# A nanobody against an XRE family transcriptional regulator

The surface this nanobody covered was a patch of helices and adjoining loops, with exposed hydrophobic side chains beside acidic ones. It belonged to an XRE family transcriptional regulator from Alphaproteobacteria. Every structure and binding effect here came from prediction, and none was measured.

The target: MKLREQVGLNIRNLRNSRGLSQEQLALAADLDRSYISEIELAKNSASIDVLERIADALEVDPKELFNERG

The starting nanobody, numbered sequentially along its chain: QVQLVESGGGLVQAEGSLRLSCLVSGDLFSSARVGWYRQAPGKQREFVARIDSRGLIIYADSVRGRFTISKDNSKKTLYLQMGSLQPEDTAVYYCRLKSSEEYWGQGTQVTVSS

This is the structural model for those sequences.
């Protein structure tokens, strides 16, 4: 699995475990919902700064976004 | 100056309940993200539950369904109702307020005996 796909899957799994919609995560991370969707589907890559904002919104250490199999 | 003071910790038997409180001084409480974190001996501090300024609540998976976070803006107090407690919930529990800055309380010990 490519890194972009692994990160997208981890974000989706962590978001679901927090009970958040894509819109709710986007609001918490100060991002567009469509951008969250593209990141989760591996249609776009996120910058380190964007990943930090997503990790903060999800209440996880940024390294968890890179964990194998979510 | 923002100060956070946790209370309500103690010793409780497994399957028991406990209610934590966090009293916050200053004017930031209602507009801030507030939450609970915990740290067991030899482990990293971990997230438990959070309320943001819009009222959106999230829980860690390990506590969802057993713990309930709430707040009272008029009393500037954050609460954590802990039910179905297990020994694995044993930790120091910390209150956190996040606005432009981050503030932590000193923590309150929760010990769950089997």
């Amino acid at each position: 699995m490519k890194l972009r796909e692994q990160v997208g899957l981890n974000i989706r799994n962590l978001r679901n475990s927090r009970g958040l919609s894509q819109e709710q995560l986007a609001l918490a991370a100060d991002l567009d919902r469509s951008y969250i969707s593209e990141i989760e589907l591996a249609k776009n890559s996120a910058s380190i700064d964007v990943l930090e904002r997503i990790a903060d919104a999800l209440e996880v250490d940024p390294k968890e976004l890179f964990n194998e199999r979510g | 100056q923002v100060q956070l003071v946790e209370s309500g910790g103690g010793l409780v038997q497994a399957e028991g309940s406990l209610r934590l409180s966090c009293l916050v001084s200053g004017d930031l409480f209602s507009s801030a993200r507030v939450g609970w974190y915990r740290q067991a001996p030899g482990k990293q501090r971990e997230f438990v539950a959070r309320i943001d300024s819009r009222g959106l609540i999230i829980y860690a998976d390990s506590v969802r369904g057993r713990f309930t976070i709430s707040k009272d803006n008029s009393k500037k107090t954050l609460y954590l109702q802990m039910g179905s407690l297990q020994p694995e919930d044993t930790a120091v529990y910390y209150c956190r307020l996040k606005s432009s800055e981050e503030y932590w309380g000193q923590g309150t010990q929760v010990t769950v005996s089997s």

In the starting model, the binder's Tyr37, Phe47, Arg50, Ile58 and Arg96 surrounded target Glu59. Binder Arg33 formed a salt bridge with target Asp56, and binder Leu56 rested on target Leu20 and Gln24. Each mutant was compared with the parent sequence, meaning the best design up to that point. All substitutions were in the binder.

## p.Arg54His and p.Lys96 in place of Arg96

We began with p.Arg54His and p.Arg96Lys. Arg54, in CDR2, had grazed target Leu27 and Ala28, while Arg96, in CDR3, had formed a salt bridge with target Glu59. The mutant behaved as an improved binder in the predictions and became the parent sequence. His54 settled against Leu27, and Lys96 made no lasting contact. A compact ring may have suited that leucine, though neither substitution was tested alone.

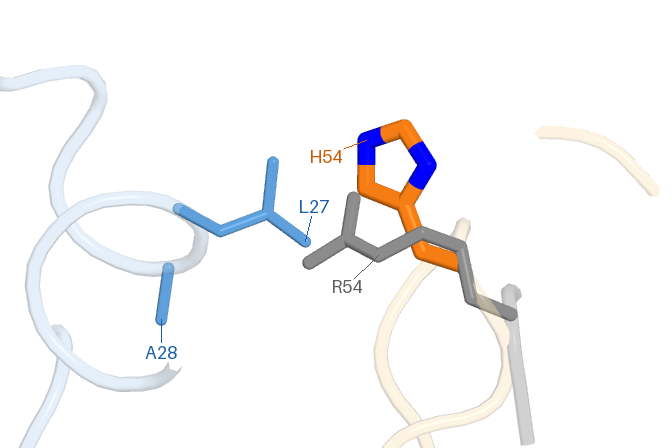
The p.Arg54His site near target Leu27 and Ala28, with the old side chain gray, the new one orange and target residues blue. Here and below, any dashes link polar atoms that lie close in one sampled model; the text goes by what most predictions agree on, which may be fewer bonds.

## p.His54Arg, p.Gly55Asp, p.Lys96Arg and p.Glu101Gly

Of these four residues, only His54 had held a steady contact, with target Leu27. In summary, the prediction was a setback. Arg54 still lay against Leu27, Arg96 regained its salt bridge to target Glu59, and Asp55 and Gly101 stayed clear of the target. The contacts did not explain the loss.

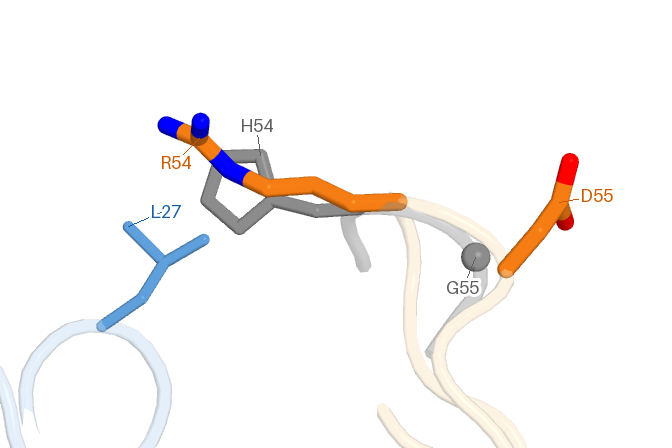
Substitutions p.His54Arg and p.Gly55Asp, shown with target Leu27.

## p.Arg33Lys, p.Asp52Ile, p.Leu56Ile and p.Lys98Thr

Arg33, in CDR1, had bonded to the target's Ala28 backbone and Asp56 side chain. Leu56 had covered target Leu20 and Gln24, while Asp52 and Lys98 had brushed target Ala28 and Asp56, respectively. Once these substitutions were made, the predicted interaction was severely undermined. No reliable pose emerged, and the blame could not be apportioned.

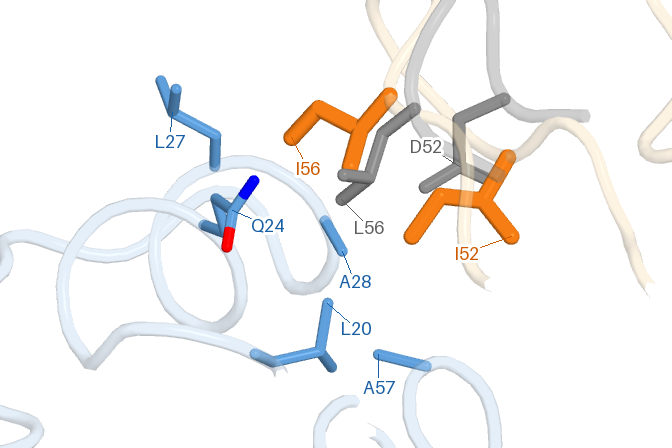
Substitutions p.Leu56Ile and p.Asp52Ile, with target Leu20, Gln24, Leu27, Ala28 and Ala57.

## p.Arg33Gln, p.Arg50Asn, p.Leu56Gly and p.Ile58Asn

Alongside Arg33 and Leu56, this set replaced two central CDR2 residues. Arg50 had paired with target Glu59 and hydrogen-bonded to the target backbone at Asp56 and Ala57. Ile58 had rested on target Arg18, Leu20 and Glu59. The computed binding call was a large loss. The mutant could not be placed with confidence, plausibly because positive charge and hydrophobic surface disappeared together.

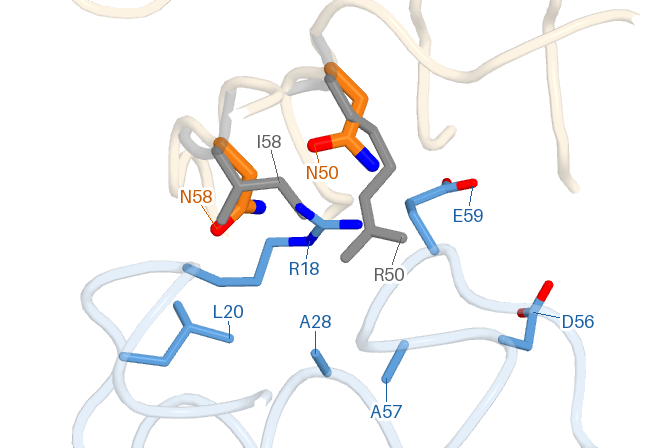
Substitutions p.Ile58Asn and p.Arg50Asn, overlaid on the parent's pose near target Arg18, Leu20 and Glu59.

## p.Arg50Ser

Here Arg50, with its salt bridge and backbone hydrogen bonds, was replaced alone. The model made this a likely setback. Ser50 hydrogen-bonded to target Glu59, and binder Arg33 and Lys96 both formed salt bridges with that glutamate. Arg33 traded the target's Ala28 backbone for that of Asp56, and binder Tyr37 lost its packing against Glu59. In this background, the rearrangement apparently fell short of replacing the arginine.

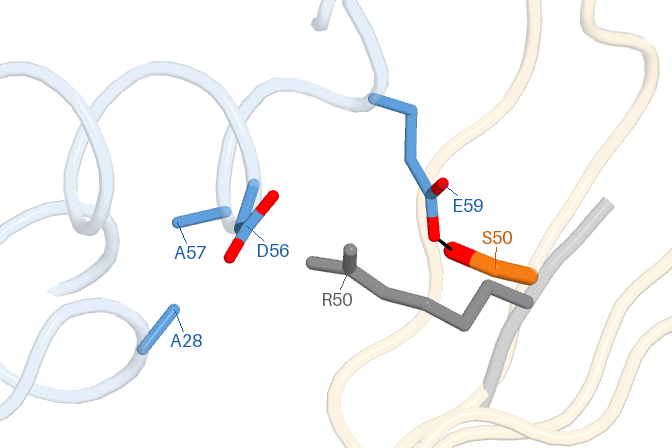
Substitution p.Arg50Ser, with target Ala28, Asp56, Ala57 and Glu59.

## p.Arg50Lys, p.Asp52Phe, p.Leu56Thr and p.Tyr59Leu

All four lay in CDR2, where Arg50 and Leu56 had made substantial contacts, and Asp52 and Tyr59 had only skimmed target Ala28 and Arg18. The mutant behaved as a badly compromised binder in the predictions, and its position on the target was unresolved. Keeping a positive charge at position 50 was not enough in this combination.

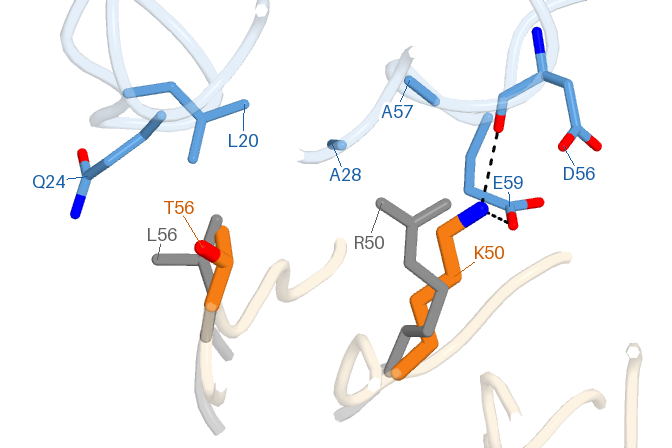
Substitutions p.Arg50Lys and p.Leu56Thr, with target Leu20, Gln24, Asp56 and Glu59.

## p.Arg50Trp, p.Asp52Phe, p.Leu56Gln and p.Ile58Trp

Arg50 and Ile58 had flanked target Glu59, with Asp52 near target Ala28 and Leu56 over target Leu20. The computed summary was a major setback. No convincing complex formed, and three new aromatic side chains may have overcrowded the interface.

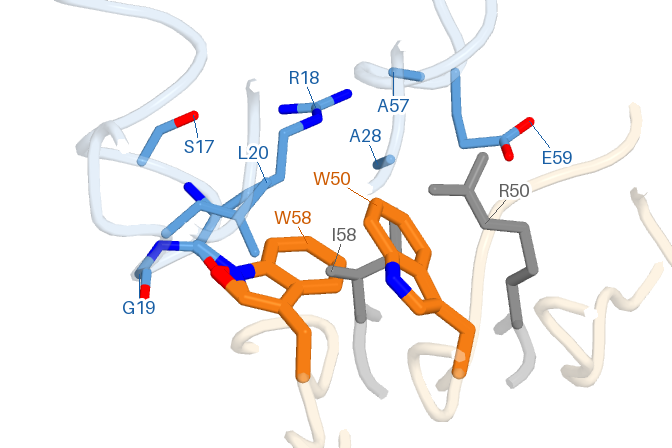
Substitutions p.Ile58Trp and p.Arg50Trp, with target Arg18, Leu20, Ala57 and Glu59.

## p.Arg50Ser and p.Lys98Asn

Arg50 had engaged target Glu59, whereas Lys98, in CDR3, had only approached target Asp56. With both replaced, the modelled interaction was sharply undermined, leaving no dependable pose. Because p.Arg50Ser alone had retained one, the further damage pointed to p.Lys98Asn. A positive charge near the acidic patch perhaps mattered more than its faint contact suggested.

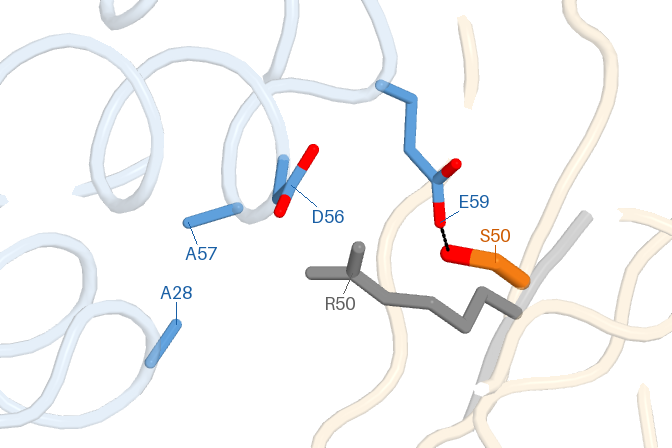
The p.Arg50Ser site, with target Ala28, Asp56, Ala57 and Glu59.

## p.Arg50Ser and p.Tyr59Phe

This time the exchange of Arg50, the partner of target Glu59, came with removal of the hydroxyl from Tyr59, at the edge of target Arg18. The predicted call was a loss. Ser50 and binder Arg33 again bonded to Glu59, while Phe59 merely grazed target Ser17 and Arg18. Binder His54 slipped off target Leu27, and Arg33 left target Ala28. Phenylalanine seemed to offer little compensation.

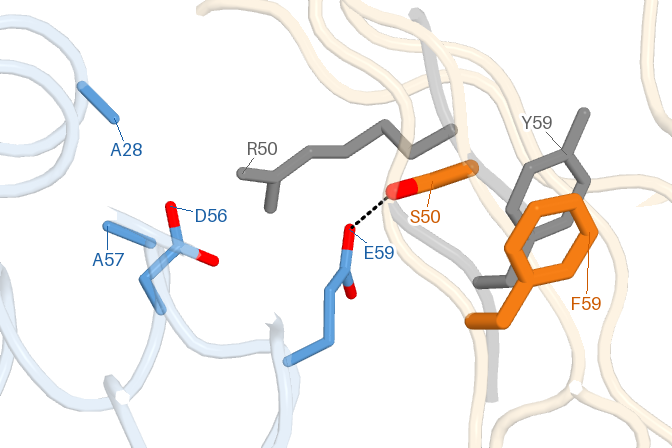
Substitutions p.Arg50Ser and p.Tyr59Phe, near target Ala28, Asp56, Ala57 and Glu59.

## p.Arg50Leu and p.Leu56Ile

Arg50 had supplied polar bonds around target Glu59, and Leu56 had covered target Leu20 and Gln24. This pair was likely a large setback, according to the model, which found no trustworthy pose. Leucine could offer the glutamate neither a charge nor a hydrogen bond, a possible cause.

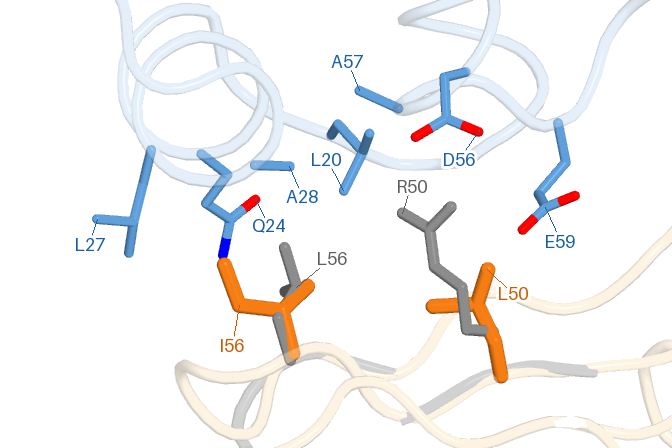
Substitutions p.Arg50Leu and p.Leu56Ile, overlaid on the parent's pose near target Leu20, Gln24 and Glu59.

## p.Arg33His, p.Arg50Asn, p.Asp52Asn and p.Leu56Lys

The two arginines had paired with target Asp56 and Glu59, while Asp52 and Leu56 had faced target Ala28 and Leu20. The mutant behaved as a greatly compromised binder in the calculation. Its placement was uncertain, perhaps because both arginines were gone and a charge had replaced a hydrophobic contact.

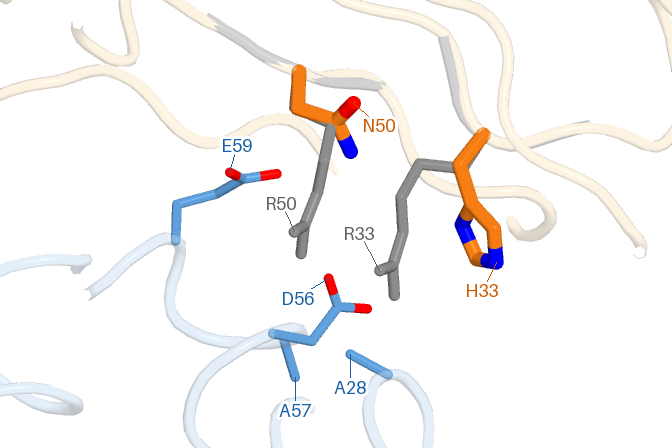
Substitutions p.Arg50Asn and p.Arg33His, overlaid on the parent's pose near target Ala28, Asp56, Ala57 and Glu59.

## p.Ser31Thr, p.Ala32Gly, p.His54Arg and p.Lys96Arg

Ser31 and Ala32, in CDR1, had made no steady target contact, nor had Lys96, while His54 had leaned on target Leu27. The predicted summary was a setback. Thr31 and Gly32 remained uninvolved, and Arg96 recovered its bridge to target Glu59. However, Arg54 only brushed Leu27, binder Arg33 lost target Ala28, and binder Tyr37 lost its packing against Glu59. Those small losses may have outweighed the bridge.

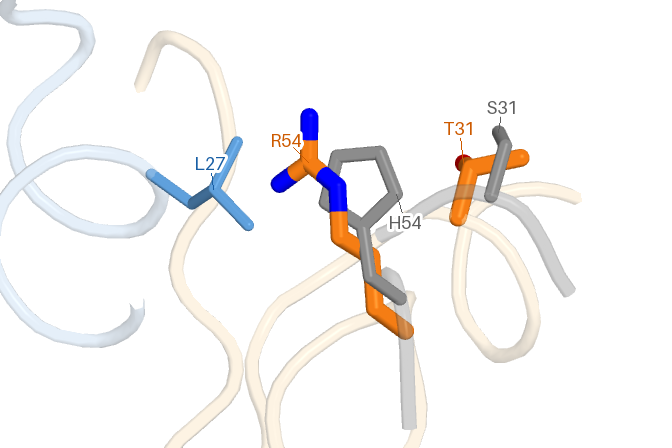
Substitutions p.His54Arg and p.Ser31Thr, shown with target Leu27.

## p.Asp52Tyr and p.Ile58Val

Asp52 had skimmed target Ala28, and Ile58 had rested on target Arg18, Leu20 and Glu59. Once both were changed, the computed interaction was heavily undermined, with no credible pose. Added bulk at position 52 or reduced coverage at 58 could have been responsible.

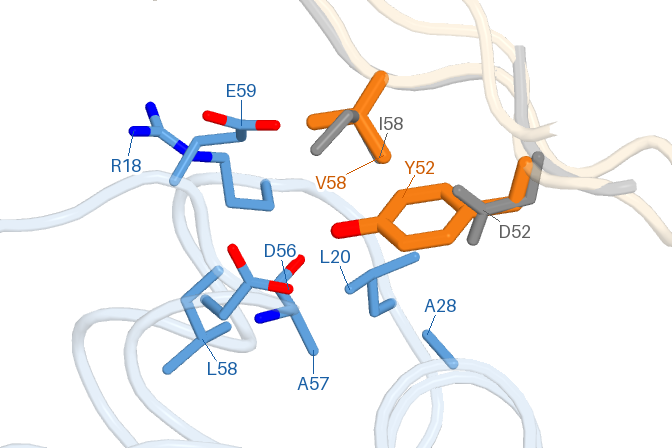
Substitutions p.Ile58Val and p.Asp52Tyr, overlaid on the parent's pose near target Arg18, Leu20, Ala28 and Glu59.

## p.Arg50Leu and p.Leu56Val

Again Arg50 had been bonded to target Glu59, and Leu56 had lain over target Leu20 and Gln24. The modelled call was a steep loss, and the mutant found no secure placement. This echoed the earlier Leu50 pair, suggesting that a nonpolar side chain suited the glutamate poorly.

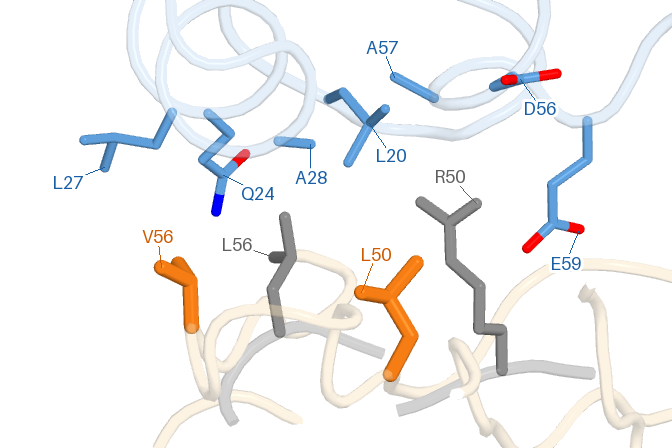
Substitutions p.Arg50Leu and p.Leu56Val, with target Leu20, Gln24, Asp56 and Glu59.

## p.Leu56Ile and p.Ile58Gln

Leu56 and Ile58 had shared the job of covering target Leu20. By prediction, replacing them was likely a severe setback. No pose could be trusted, possibly because polar glutamine was a poor cover for that leucine.

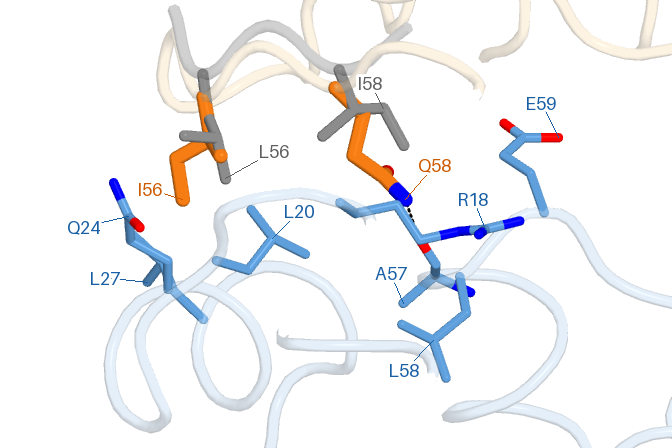
Substitutions p.Ile58Gln and p.Leu56Ile, with target Arg18, Leu20, Gln24 and Glu59.

## p.Arg50Ser, p.Leu56Ile, p.Tyr59Phe and p.Ser100Gly

Arg50 had bound target Glu59, Leu56 had covered target Leu20 and Gln24, and Tyr59 had grazed target Arg18. Ser100, in CDR3, had no lasting contact. The mutant behaved as an improved binder in the predictions and became the parent sequence.

Ser50 hydrogen-bonded to and nestled against Glu59, which also gained salt bridges from binder Arg33 and Lys96, although Arg33 gave up target Asp56. Ile56 lay across target Gln24, Leu27 and Ala28, and binder Ile58 now reached target Leu58. Phe59 and Gly100 added no new contact.

Since Ser50 with Phe59 had fared worse, the difference lay with Ile56, Gly100 or both. Ile56 had also appeared in three poor mutants, so any benefit probably depended on its neighbors.

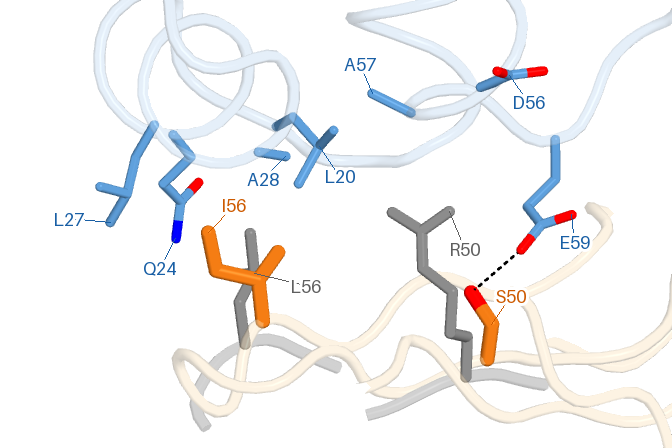
Substitutions p.Arg50Ser and p.Leu56Ile, with target Gln24, Leu27, Ala28 and Glu59.

## p.Asp52Ala, p.His54Thr, p.Ile57Val and p.Ile58Leu

Within CDR2, Asp52 had brushed target Ala28, His54 had met target Leu27, and Ile57 had stayed clear. Ile58 had spanned target Arg18, Leu20, Leu58 and Glu59. The computed summary was a large setback. No reliable complex remained, perhaps because the loop's fit was disturbed at several points.

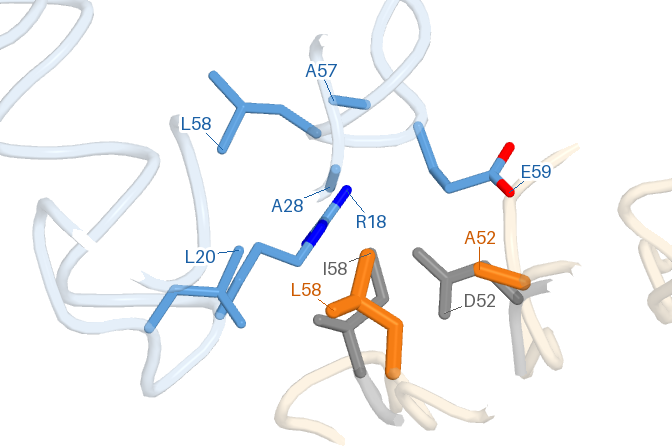
Substitutions p.Ile58Leu and p.Asp52Ala, with target Arg18, Leu20, Ala28, Leu58 and Glu59.

## p.Glu102Lys

Glu102, in CDR3, had no steady contact with the target. Once its charge was reversed, the predicted interaction was strengthened, and this mutant became the parent sequence. Lys102 only just reached target Asp56, so the likely benefit was electrostatic, with attraction replacing repulsion near the acidic patch.

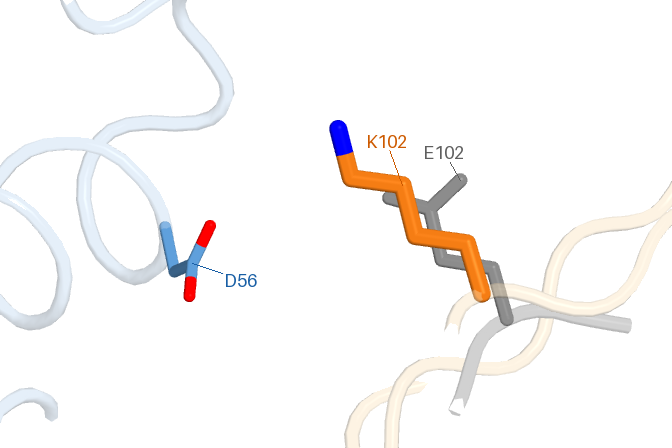
Substitution p.Glu102Lys, shown with target Asp56.

## p.Asp52Leu and p.Ile58Leu

Asp52 had sat lightly against target Ala28, and Ile58 had covered target Arg18, Leu20, Leu58 and Glu59. The predicted call was a large loss. Binder Leu58 kept the same partners, and Leu52 grazed target Ala28, Ala57 and Glu59. The contacts offered no clear explanation.

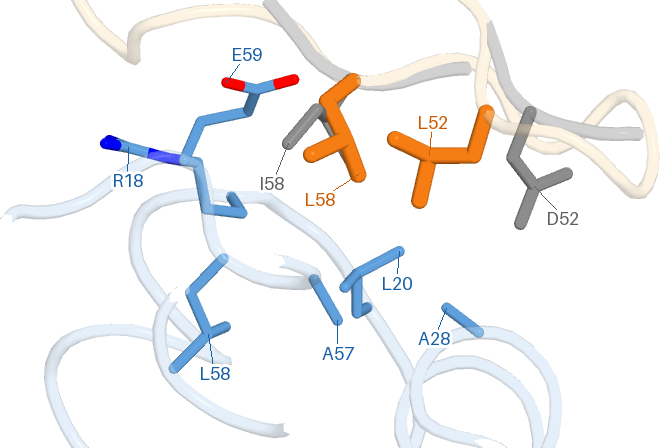
Substitutions p.Ile58Leu and p.Asp52Leu, with target Arg18, Leu20, Ala28, Leu58 and Glu59.

## The final design and what the target favored

The best design carried p.Arg50Ser, p.Arg54His, p.Leu56Ile, p.Tyr59Phe, p.Arg96Lys, p.Ser100Gly and p.Glu102Lys. It was predicted to bind far better than the start, with moderate confidence in the interface.

Its sequence: QVQLVESGGGLVQAEGSLRLSCLVSGDLFSSARVGWYRQAPGKQREFVASIDSHGIIIFADSVRGRFTISKDNSKKTLYLQMGSLQPEDTAVYYCKLKSGEKYWGQGTQVTVSS

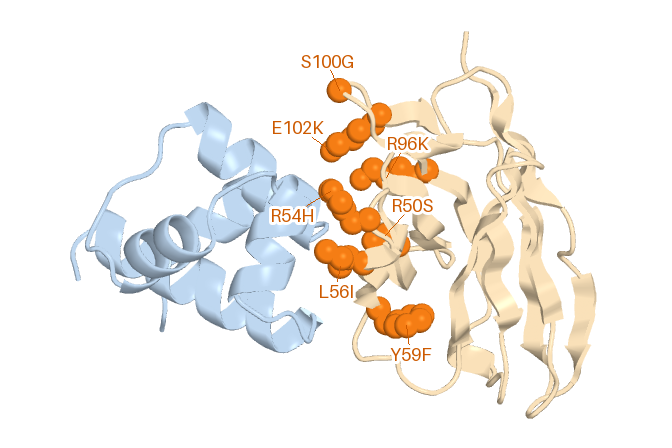
The final complex, with the target pale blue, the binder pale orange and side chains differing from the start as orange spheres.

The predictions favored hydrogen-bond donors and positive charge around the target's acidic residues. Binder Tyr37, Ser50 and Lys96 bonded to target Glu59, and binder Lys98 paired with target Asp56, with Lys102 nearby. Serine at position 50 paid off only in combination.

They also favored close-fitting cover for the hydrophobic surface. Binder His54 and Ile56 met target Leu27, and binder Ile58 covered target Leu20 and Leu58, sharing target Arg18 with binder Phe47. Binder Arg33 rested on target Ala57, while framework Arg64 hydrogen-bonded to the target's Ser17 backbone.

The predictions argued against a nonpolar residue at binder position 50 and against losing Lys98. Every mutant that replaced binder Arg33, Asp52 or Ile58 also fared far worse, and although none of those substitutions was tested alone, the predictions favored keeping all three residues.